Client: The target is nucleoside 2-deoxyribosyltransferase from an unclassified Mesorhizobium.

Target sequence: MNAKIYLAGPDVFSAKSFELGEKKKEICSKYGLVGLYPTDVIKYDRPLSRFEQGLYAYDTMETAMNECDAAIVNMTPYHGPSMDAGSAFEMGYMRAQNKPIFAYSNDGRLFAERVVGFWDGKITIRDTGDREDPQGMQVEEHDMIDNLMMASAVARSTGVLVSGHTNPTDIYTALEYFERCVELAANWFRRIK

Starting binder: PFNFLFINMDDEEALEDLLEEVEEQLEEVEKSDDEDAEYDKDRLEAIKDVVEEALEEVREKKQ

Predicted starting complex, target first:
């Protein structure tokens, strides 16, 4: 039986989402894994309000996560300096089930650097030495790729986090680091059986 | 044992350091028969392969 991998990330919001989903599933298959791309299991077969569509999507994806053996999470920043909030929730959901979490980011900057960039370098220094954004909020600095909760969840699971720079035009479509995650996930499941 | 495998595709020196650490742990696993080895040889070999591929890519970009 082939392990099922929940493919979390902002990919589903891309204009190229369908192509990305097909490529990710193909890469998973290359290494003997079954990729589950979230939008593949969502089907609106009757009229729903936008609110009802959101509830239905949540219920469907919660069921899909329960059926998966692991997650590979695209932590590339989306709508700000941090990863997609929905993907972070999914990471936490599956982490709580003690399922292995593998992650990647097509943005190799540490989280603090992303926050500084988000504010165009308009950062001040508190008397404590901590950096502060223009809204008076501390810049989190733990030498992690993202917020400590998400980076630590990966560290306490598989520890696999692949990151690096990607050409800006390819930041949501590049799959080189995703493939490294799939390769390592395949090895993980060969060991466990 | 690895508690965190951070593979930075932009940093050749960090990848070289990581590869060296992986190779050291492989040597320890191969010498140790039944101590509480925390990494399986198979996992360490998979990590090594991934890091070597990453190094090749980074080095080819510099050519």
């Amino acid at each position: 039986m082939n392990a099922k991998i929940y493919l979390a990330g902002p990919d589903v919001f891309s204009a190229k989402s369908f192509e990305l989903g097909e490529k990710k599933k193909e890469i998973c298959s290359k290494y003997g894994l079954v990729g589950l791309y979230p939008t593949d299991v969502i089907k609106y077969d009757r009229p729903l309000s936008r609110f009802e569509q959101g509830l239905y999507a949540y219920d469907t994806m919660e069921t899909a996560m329960n059926e998966c053996d692991a997650a590979i999470v695209n932590m590339t920043p989306y709508h700000g300096p941090s990863m997609d909030a929905g993907s972070a929730f999914e990471m936490g959901y599956m982490r709580a089930q003690n399922k292995p979490i593998f992650a990647y980011s097509n943005d190799g900057r540490l989280f603090a650097e992303r926050v500084v960039g988000f504010w165009d370098g308009k950062i001040t220094i508190r008397d404590t030495g901590d950096r502060e954004d223009p809204q008076g909020m501390q810049v989190e600095e733990h030498d992690m790729i993202d917020n400590l909760m998400m980076a630590s969840a990966v560290a306490r699971s598989t520890g696999v986090l692949v990151s690096g720079h990607t050409n800006p035009t390819d930041i949501y479509t590049a799959l080189e680091y995703f493939e490294r995650c799939v390769e390592l996930a395949a090895n993980w499941f060969r060991r466990i059986k | 044992p690895f508690n965190f495998l951070f593979i930075n595709m932009d940093d050749e020196e960090a990848l070289e350091d990581l590869l060296e650490e992986v190779e050291e742990q492989l040597e320890e696993v191969e010498k140790s028969d039944d101590e509480d080895a925390e990494y399986d040889k198979d996992r360490l070999e998979a990590i090594k392969d991934v890091v070597e591929e990453a190094l090749e890519e980074v080095r080819e970009k510099k050519q």

Consultant: All structures and binding outcomes here are computed predictions, and none has been measured.

Client: The first design is N3G+L5I. The binder's loop residue Asn3 grazes target Ala155 and Gly159, while its strand residue Leu5 hydrogen-bonds, backbone to backbone, with Gly159 and Leu161 and rests on Val160.

Consultant: The modelled interaction gets stronger, making this the parent for further swaps. Ile5 keeps those contacts, Gly3 brushes target Thr158 and Gly159, and binder Asp42 gains a hydrogen bond to Asn187 and a salt bridge to Arg190. Isoleucine's preference for strands may help, but the swaps aren't separated.

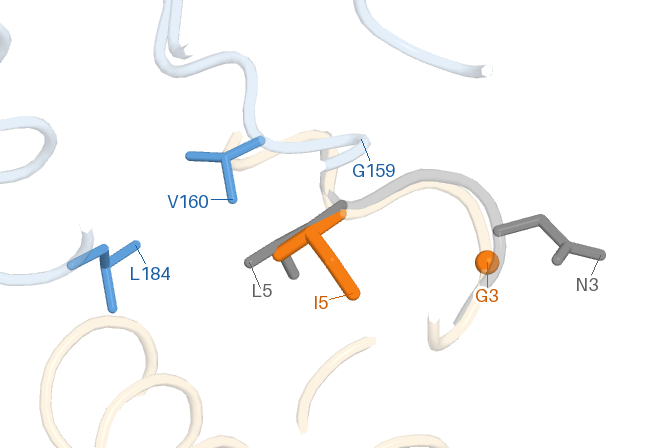
N3G+L5I near target Gly159, Val160 and Leu184, with old side chains gray, new ones orange and target residues blue. Here and below, any dashes link polar atoms that lie close in one sampled model; only those that persist from model to model count as bonds in the text.

Client: What about R43K? Arg43, on the binder's second helix, hydrogen-bonds to the backbone of target Thr158 and lies against Trp188.

Consultant: That is a large predicted loss, with no reliable bound arrangement, so the parent stays. Lysine keeps the charge but lacks arginine's flat end, which probably suits both the tryptophan ring and the hydrogen bond's geometry.

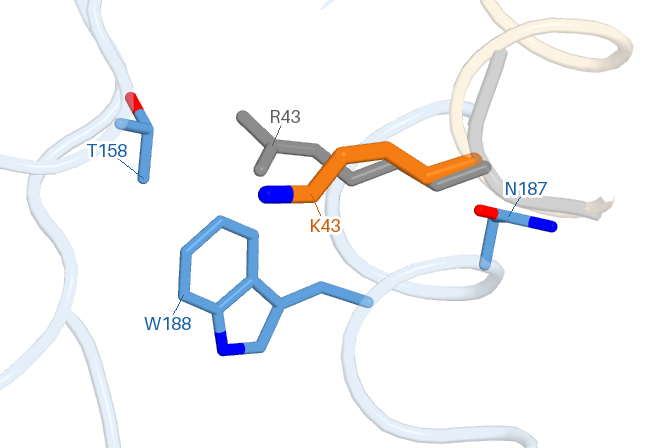
R43K laid onto the parent's pose, beside target Thr158, Asn187 and Trp188.

Client: And F2W+D49E? Neither Phe2, in the binder's opening loop, nor Asp49, on its second helix, consistently touches the target.

Consultant: It ranks lower and is dropped. Trp2 only skims target Thr158, and Glu49 still finds no partner, so the contacts don't explain the loss.

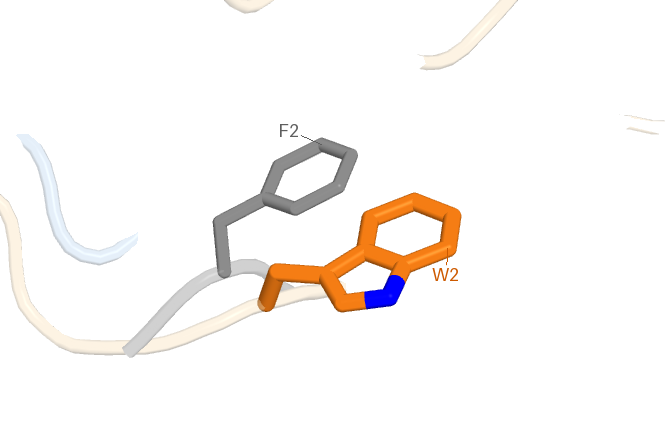
F2W, with no target residue close enough to draw.

Client: D42E+R43S changes binder Asp42, which bonds with target Asn187 and Arg190, and Arg43, which holds Thr158 and Trp188.

Consultant: The pair is expected to hurt, and isn't kept. Glu42 merely brushes Asn187 and Arg191, while Ser43 hydrogen-bonds to Arg191. That new bond apparently can't replace what both old residues supplied.

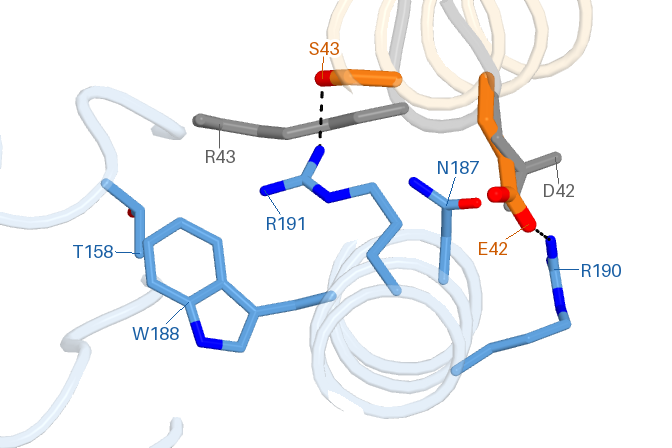
D42E+R43S with target Thr158, Asn187, Trp188, Arg190 and Arg191.

Client: How does M9L+D10E fare? Just past the binder's strand, Met9 shares a backbone hydrogen bond with target Ser163 and touches Ser163 and Tyr177. Asp10 sits against Gly164 and His165, bonding to the latter's backbone.

Consultant: It is predicted to bind far more weakly, without a dependable placement, and the parent stands. Branching at 9 or extra length at 10 could spoil a close fit.

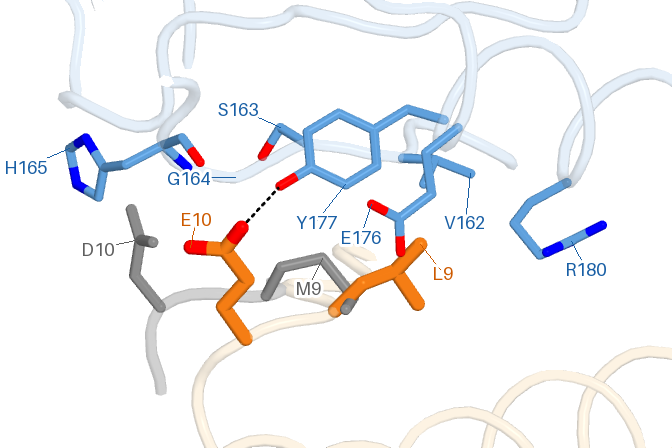
M9L+D10E near target Ser163, Gly164, His165 and Tyr177.

Client: Take D10S+A46M. Binder Asp10 meets target Gly164 and His165, and Ala46, on the second helix, nestles against Asn187.

Consultant: This ranks much lower and is discarded, its position on the target uncertain. Serine may miss aspartate's hydrogen bond, or methionine may be too large for alanine's space.

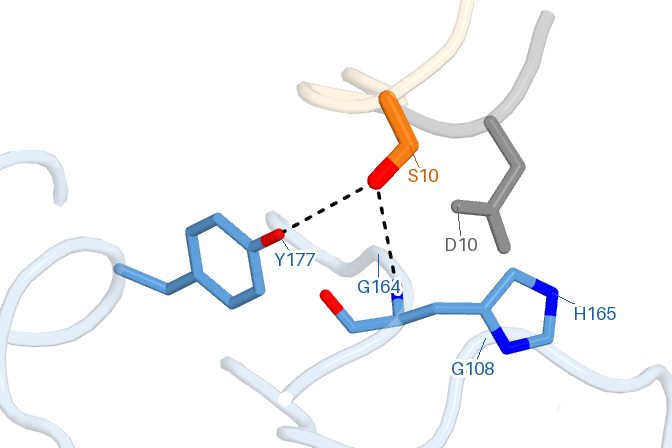
D10S near target Gly164, His165 and Tyr177.

Client: What of N8E+M9V+I47V? Binder Asn8, on the strand, lightly touches target Ser163, Met9 contacts Ser163 and Tyr177, and Ile47, on the second helix, grazes Leu184.

Consultant: The modelled interaction gets much weaker and no convincing complex emerges, so we keep the parent. Valine may be too short at 9, though the other swaps could contribute.

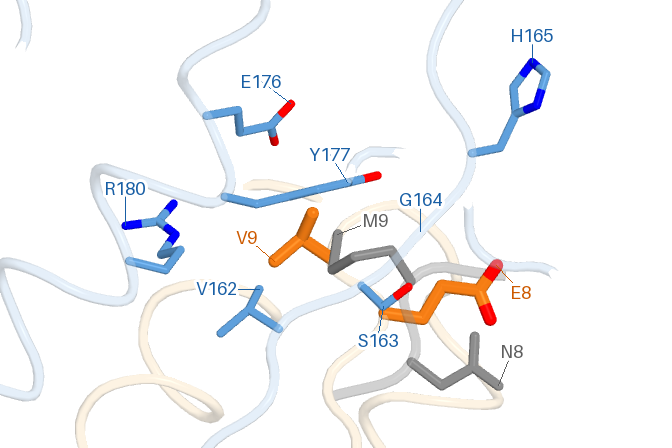
N8E and M9V near target Val162, Ser163 and Tyr177.

Client: And A46Q+E53N? Binder Ala46 touches target Asn187, while Glu53, further along the helix, sits near the similarly charged Glu183.

Consultant: Another large predicted loss, with no trustworthy pose, and it is set aside. Removing a repulsion ought to be welcome, so crowding at 46 is plausible, but Asn53 isn't cleared.

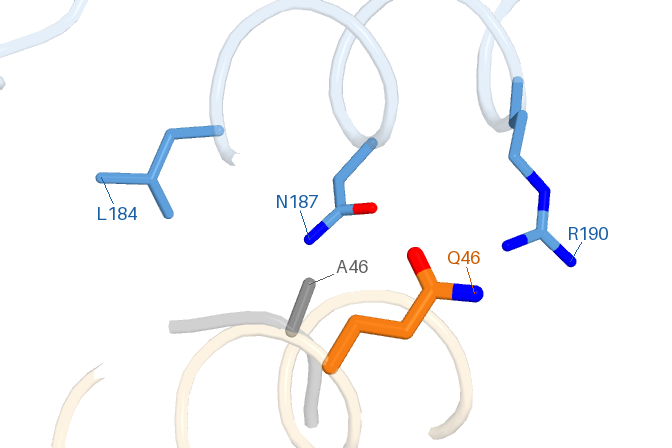
A46Q beside target Leu184, Asn187 and Arg190.

Client: In F4T+V50Y, the binder's loop residue Phe4 covers target Ala155, Gly159 and Leu161, and its helical Val50 fits against Arg180, Glu183 and Leu184.

Consultant: It ranks far lower, has no credible docking, and isn't kept. Threonine offers less hydrophobic surface, and tyrosine may be too bulky between the helices. Either could be responsible.

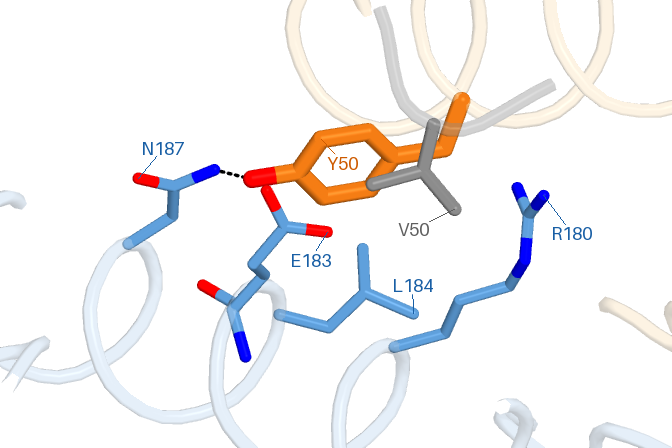
V50Y beside target Arg180, Glu183 and Leu184.

Client: What happens with F6T+E21Q+R43H? Binder Phe6, on the strand, leans on target Leu161. Glu21, on the first helix, has no lasting contact, and Arg43 holds Thr158 and Trp188.

Consultant: It is predicted to bind more tightly and becomes the parent. His43 keeps both contacts, suggesting that a flat hydrogen-bond donor suffices. Thr6 grazes Leu161 and Ser163, and Gln21 stays clear. The binder shifts: Met9 gains Val162 and Arg180, and Asp42's backbone bonds to Asn187, while Phe4, Ile5 and Met9 stop leaning on Leu161, Val160 and Ser163, respectively. No single swap can take the credit.

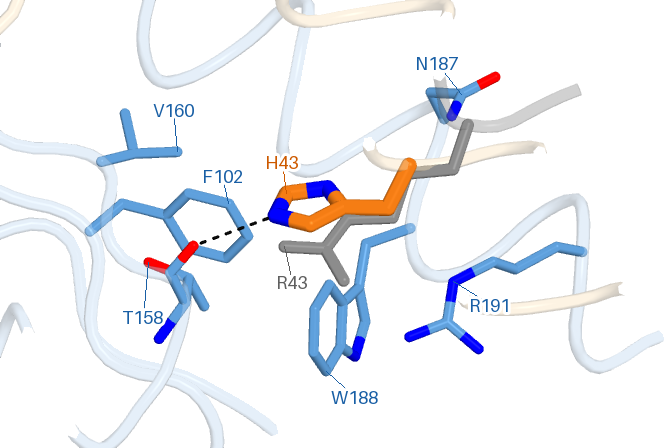
R43H with target Thr158, Val160, Asn187 and Trp188.

Client: Then H43M+E57D? Binder His43 engages target Thr158 and Trp188, and Glu57, late in the same helix, is near the negative Glu176.

Consultant: The modelled interaction weakens, so the parent remains. Met43 touches Leu184, Asn187 and Trp188, but its side chain can't donate the hydrogen bond to Thr158, a likely cost. Asp57 retains the repulsion. Binder Asp42 also loses its backbone bond to Asn187, and Ile47 its contact with Val160.

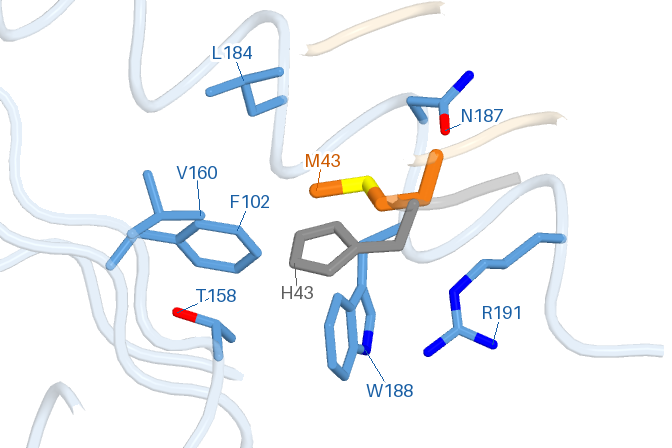
H43M with target Thr158, Leu184, Asn187 and Trp188.

Client: How about F4M alone? Binder Phe4 now rests only on target Gly159.

Consultant: A predicted gain, and it carries forward. Met4 spreads over Val154, Ala155, Gly159 and Val160, and binder Ile7 picks up Val160, although Glu53 comes near Glu183's like charge. A flexible chain probably follows this hydrophobic patch better than a rigid ring.

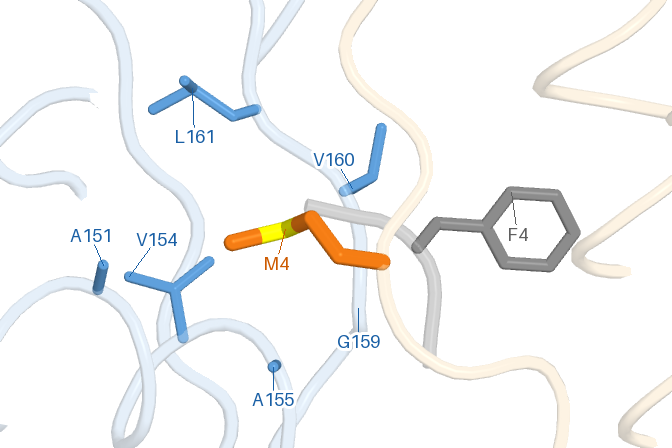
F4M against target Val154, Ala155, Gly159 and Val160.

Client: Consider Q25L+D34E. Gln25, on the binder's first helix, and Asp34, in the following loop, have no persistent target contacts.

Consultant: This ranks higher and is the new parent. Neither new residue engages the target, but binder Tyr39 gains contact with Ile192. The effect may be indirect, and the contacts don't reveal how.

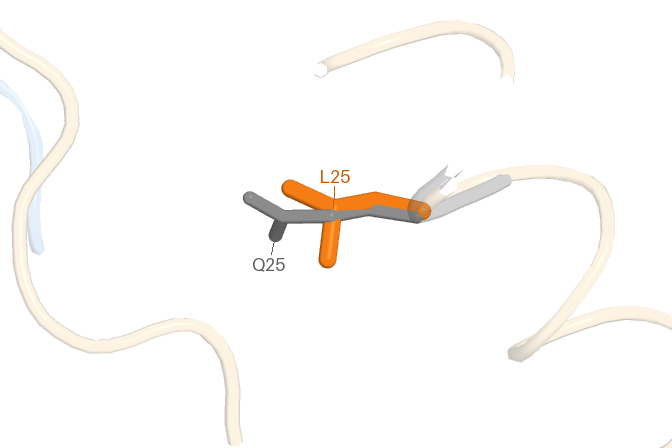
Q25L, with no target residue near enough to show.

Client: And M9V+V50A? Binder Met9 lies against target Val162, Tyr177 and Arg180, with its backbone bonded to Ser163, while Val50 meets Arg180 and Leu184.

Consultant: It is expected to hurt badly and is dropped. Val9 keeps only Tyr177 and the backbone bond, and Ala50 just brushes Arg180. Binder Phe2 loses Gly159, and Met4 loses Val154 and Gly159. The smaller side chains probably leave the interface underfilled.

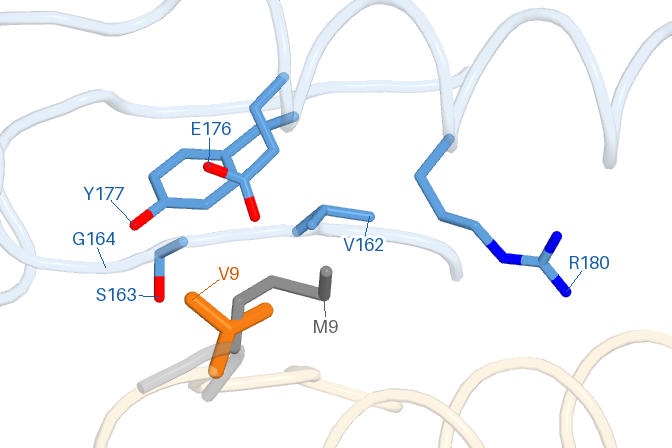
M9V near target Val162, Ser163, Tyr177 and Arg180.

Client: What about Y39M+D42N? On the binder's second helix, Tyr39 touches target Arg191 and Ile192, and Asp42 rests on Arg191 with a backbone bond to Asn187.

Consultant: The ranking is essentially unchanged, so the parent stays. Met39 trades Ile192 for Trp188, and Asn42 keeps the old contacts while bonding further with Asn187. The swaps may offset each other, or those extra bonds may be worth little.

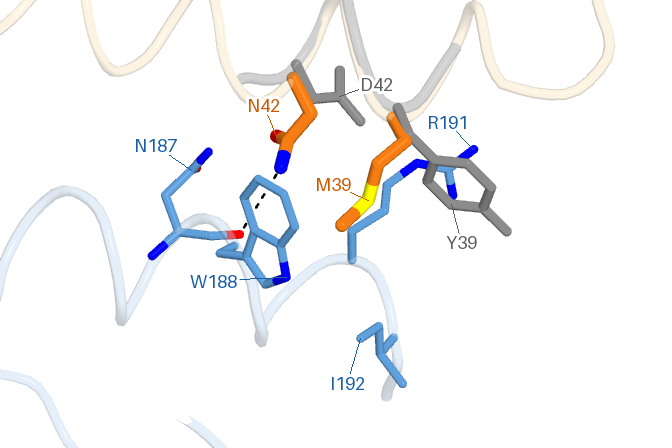
Y39M+D42N with target Asn187, Trp188, Arg191 and Ile192.

Client: And M9V by itself? Binder Met9 again spans target Val162, Tyr177 and Arg180 and bonds to Ser163.

Consultant: It is predicted to bind much more weakly and isn't kept. Val9 retains Ser163 and Tyr177 but loses Val162 and Arg180, and binder Tyr39 leaves Ile192. This swap suffices for a large loss, probably because the site needs methionine's reach. It could also account for the other losses involving Val9.

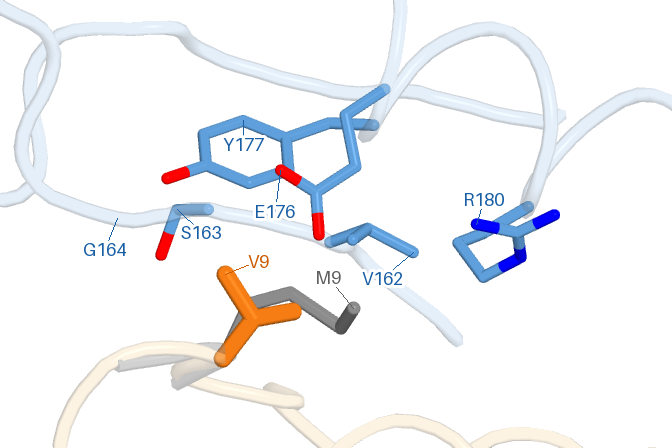
M9V alone, with target Val162, Ser163, Tyr177 and Arg180.

Client: How does M4G+D42H+E57I do? Binder Met4 covers target Val154, Ala155, Gly159 and Val160, Asp42 meets Asn187 and Arg191, and Glu57 is near Glu176.

Consultant: It ranks lower, leaving the parent in place. Gly4 only grazes Ala155, His42 keeps just Arg191, and Ile57 makes no stable contact. Binder Thr6 gains Leu161, but Phe2 and Ile7 lose Gly159 and Val162, and Ile5 loses its backbone bond to Gly159. These losses likely outweigh any relief from repulsion.

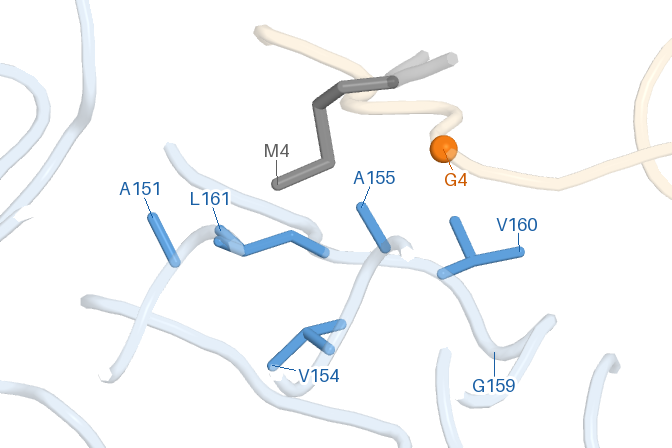
M4G near target Val154, Ala155, Gly159 and Val160.

Client: And F2W+D42L? Binder Phe2 rests on target Gly159, and Asp42 lies against Arg191 with its backbone bonded to Asn187.

Consultant: The modelled interaction gets stronger, and both swaps are kept. Trp2 hydrogen-bonds to Gly159's backbone, which phenylalanine's ring cannot do. Leu42 stays against Arg191, perhaps along its hydrocarbon stem, and its backbone now bonds to that residue. Either swap may help. F2W was part of an earlier loss, so the different parent or partner swap seems to matter.

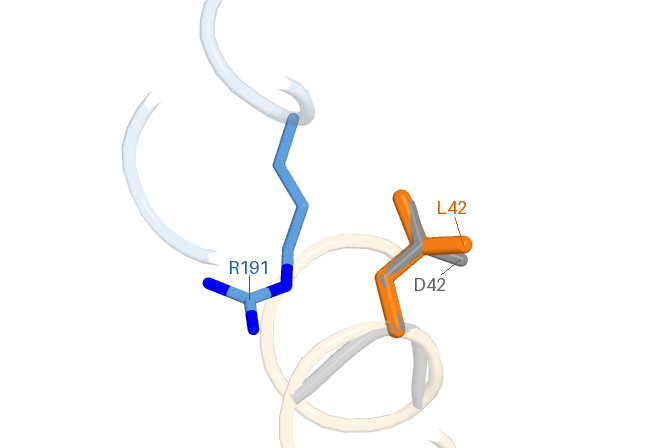
D42L beside target Arg191.

Client: Which design comes out best overall?

Consultant: That last one, which ranks far above the start and has a confidently predicted interface. It carries F2W+N3G+F4M+L5I+F6T+E21Q+Q25L+D34E+R43H+D42L.

Final binder: PWGMITINMDDEEALEDLLEQVEELLEEVEKSDEEDAEYDKLHLEAIKDVVEEALEEVREKKQ

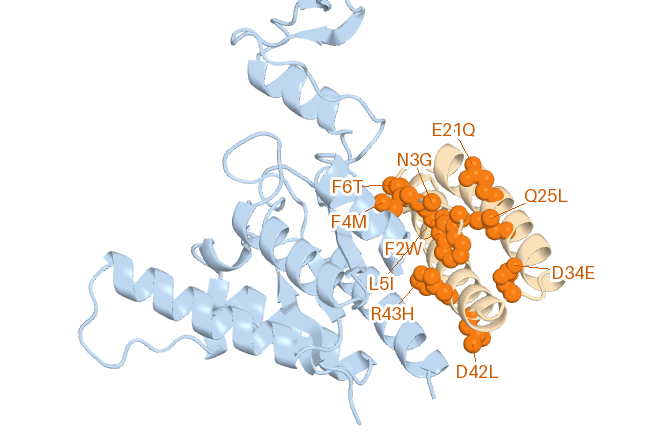
The final complex, with the target pale blue, the binder pale orange and side chains that differ from the start as orange spheres.

Client: So what does this target want from a binder?

Consultant: The predictions favor backbone pairing of binder Ile5, Ile7 and Met9 with target Gly159, Leu161 and Ser163. Flexible hydrophobic side chains suit both ends: Met4 over Val154 and Ala155, and Met9 reaching Val162, Tyr177 and Arg180. On the helix, they favor a flat hydrogen-bond donor at 43, histidine or arginine, facing Thr158 and Trp188. Position 42 needs no negative charge.

With less certainty, since they were only changed in combination, they favor Trp2 bonding to target Gly159, Asp10 bonding to His165, a small residue at 46 against Asn187, and a mid-sized hydrophobic one at 50 against Arg180 and Leu184. Avoid valine at 9 and lysine at 43, each a large predicted loss alone, and be wary of stripping away the side chain at 4 or adding bulk at 46 and 50.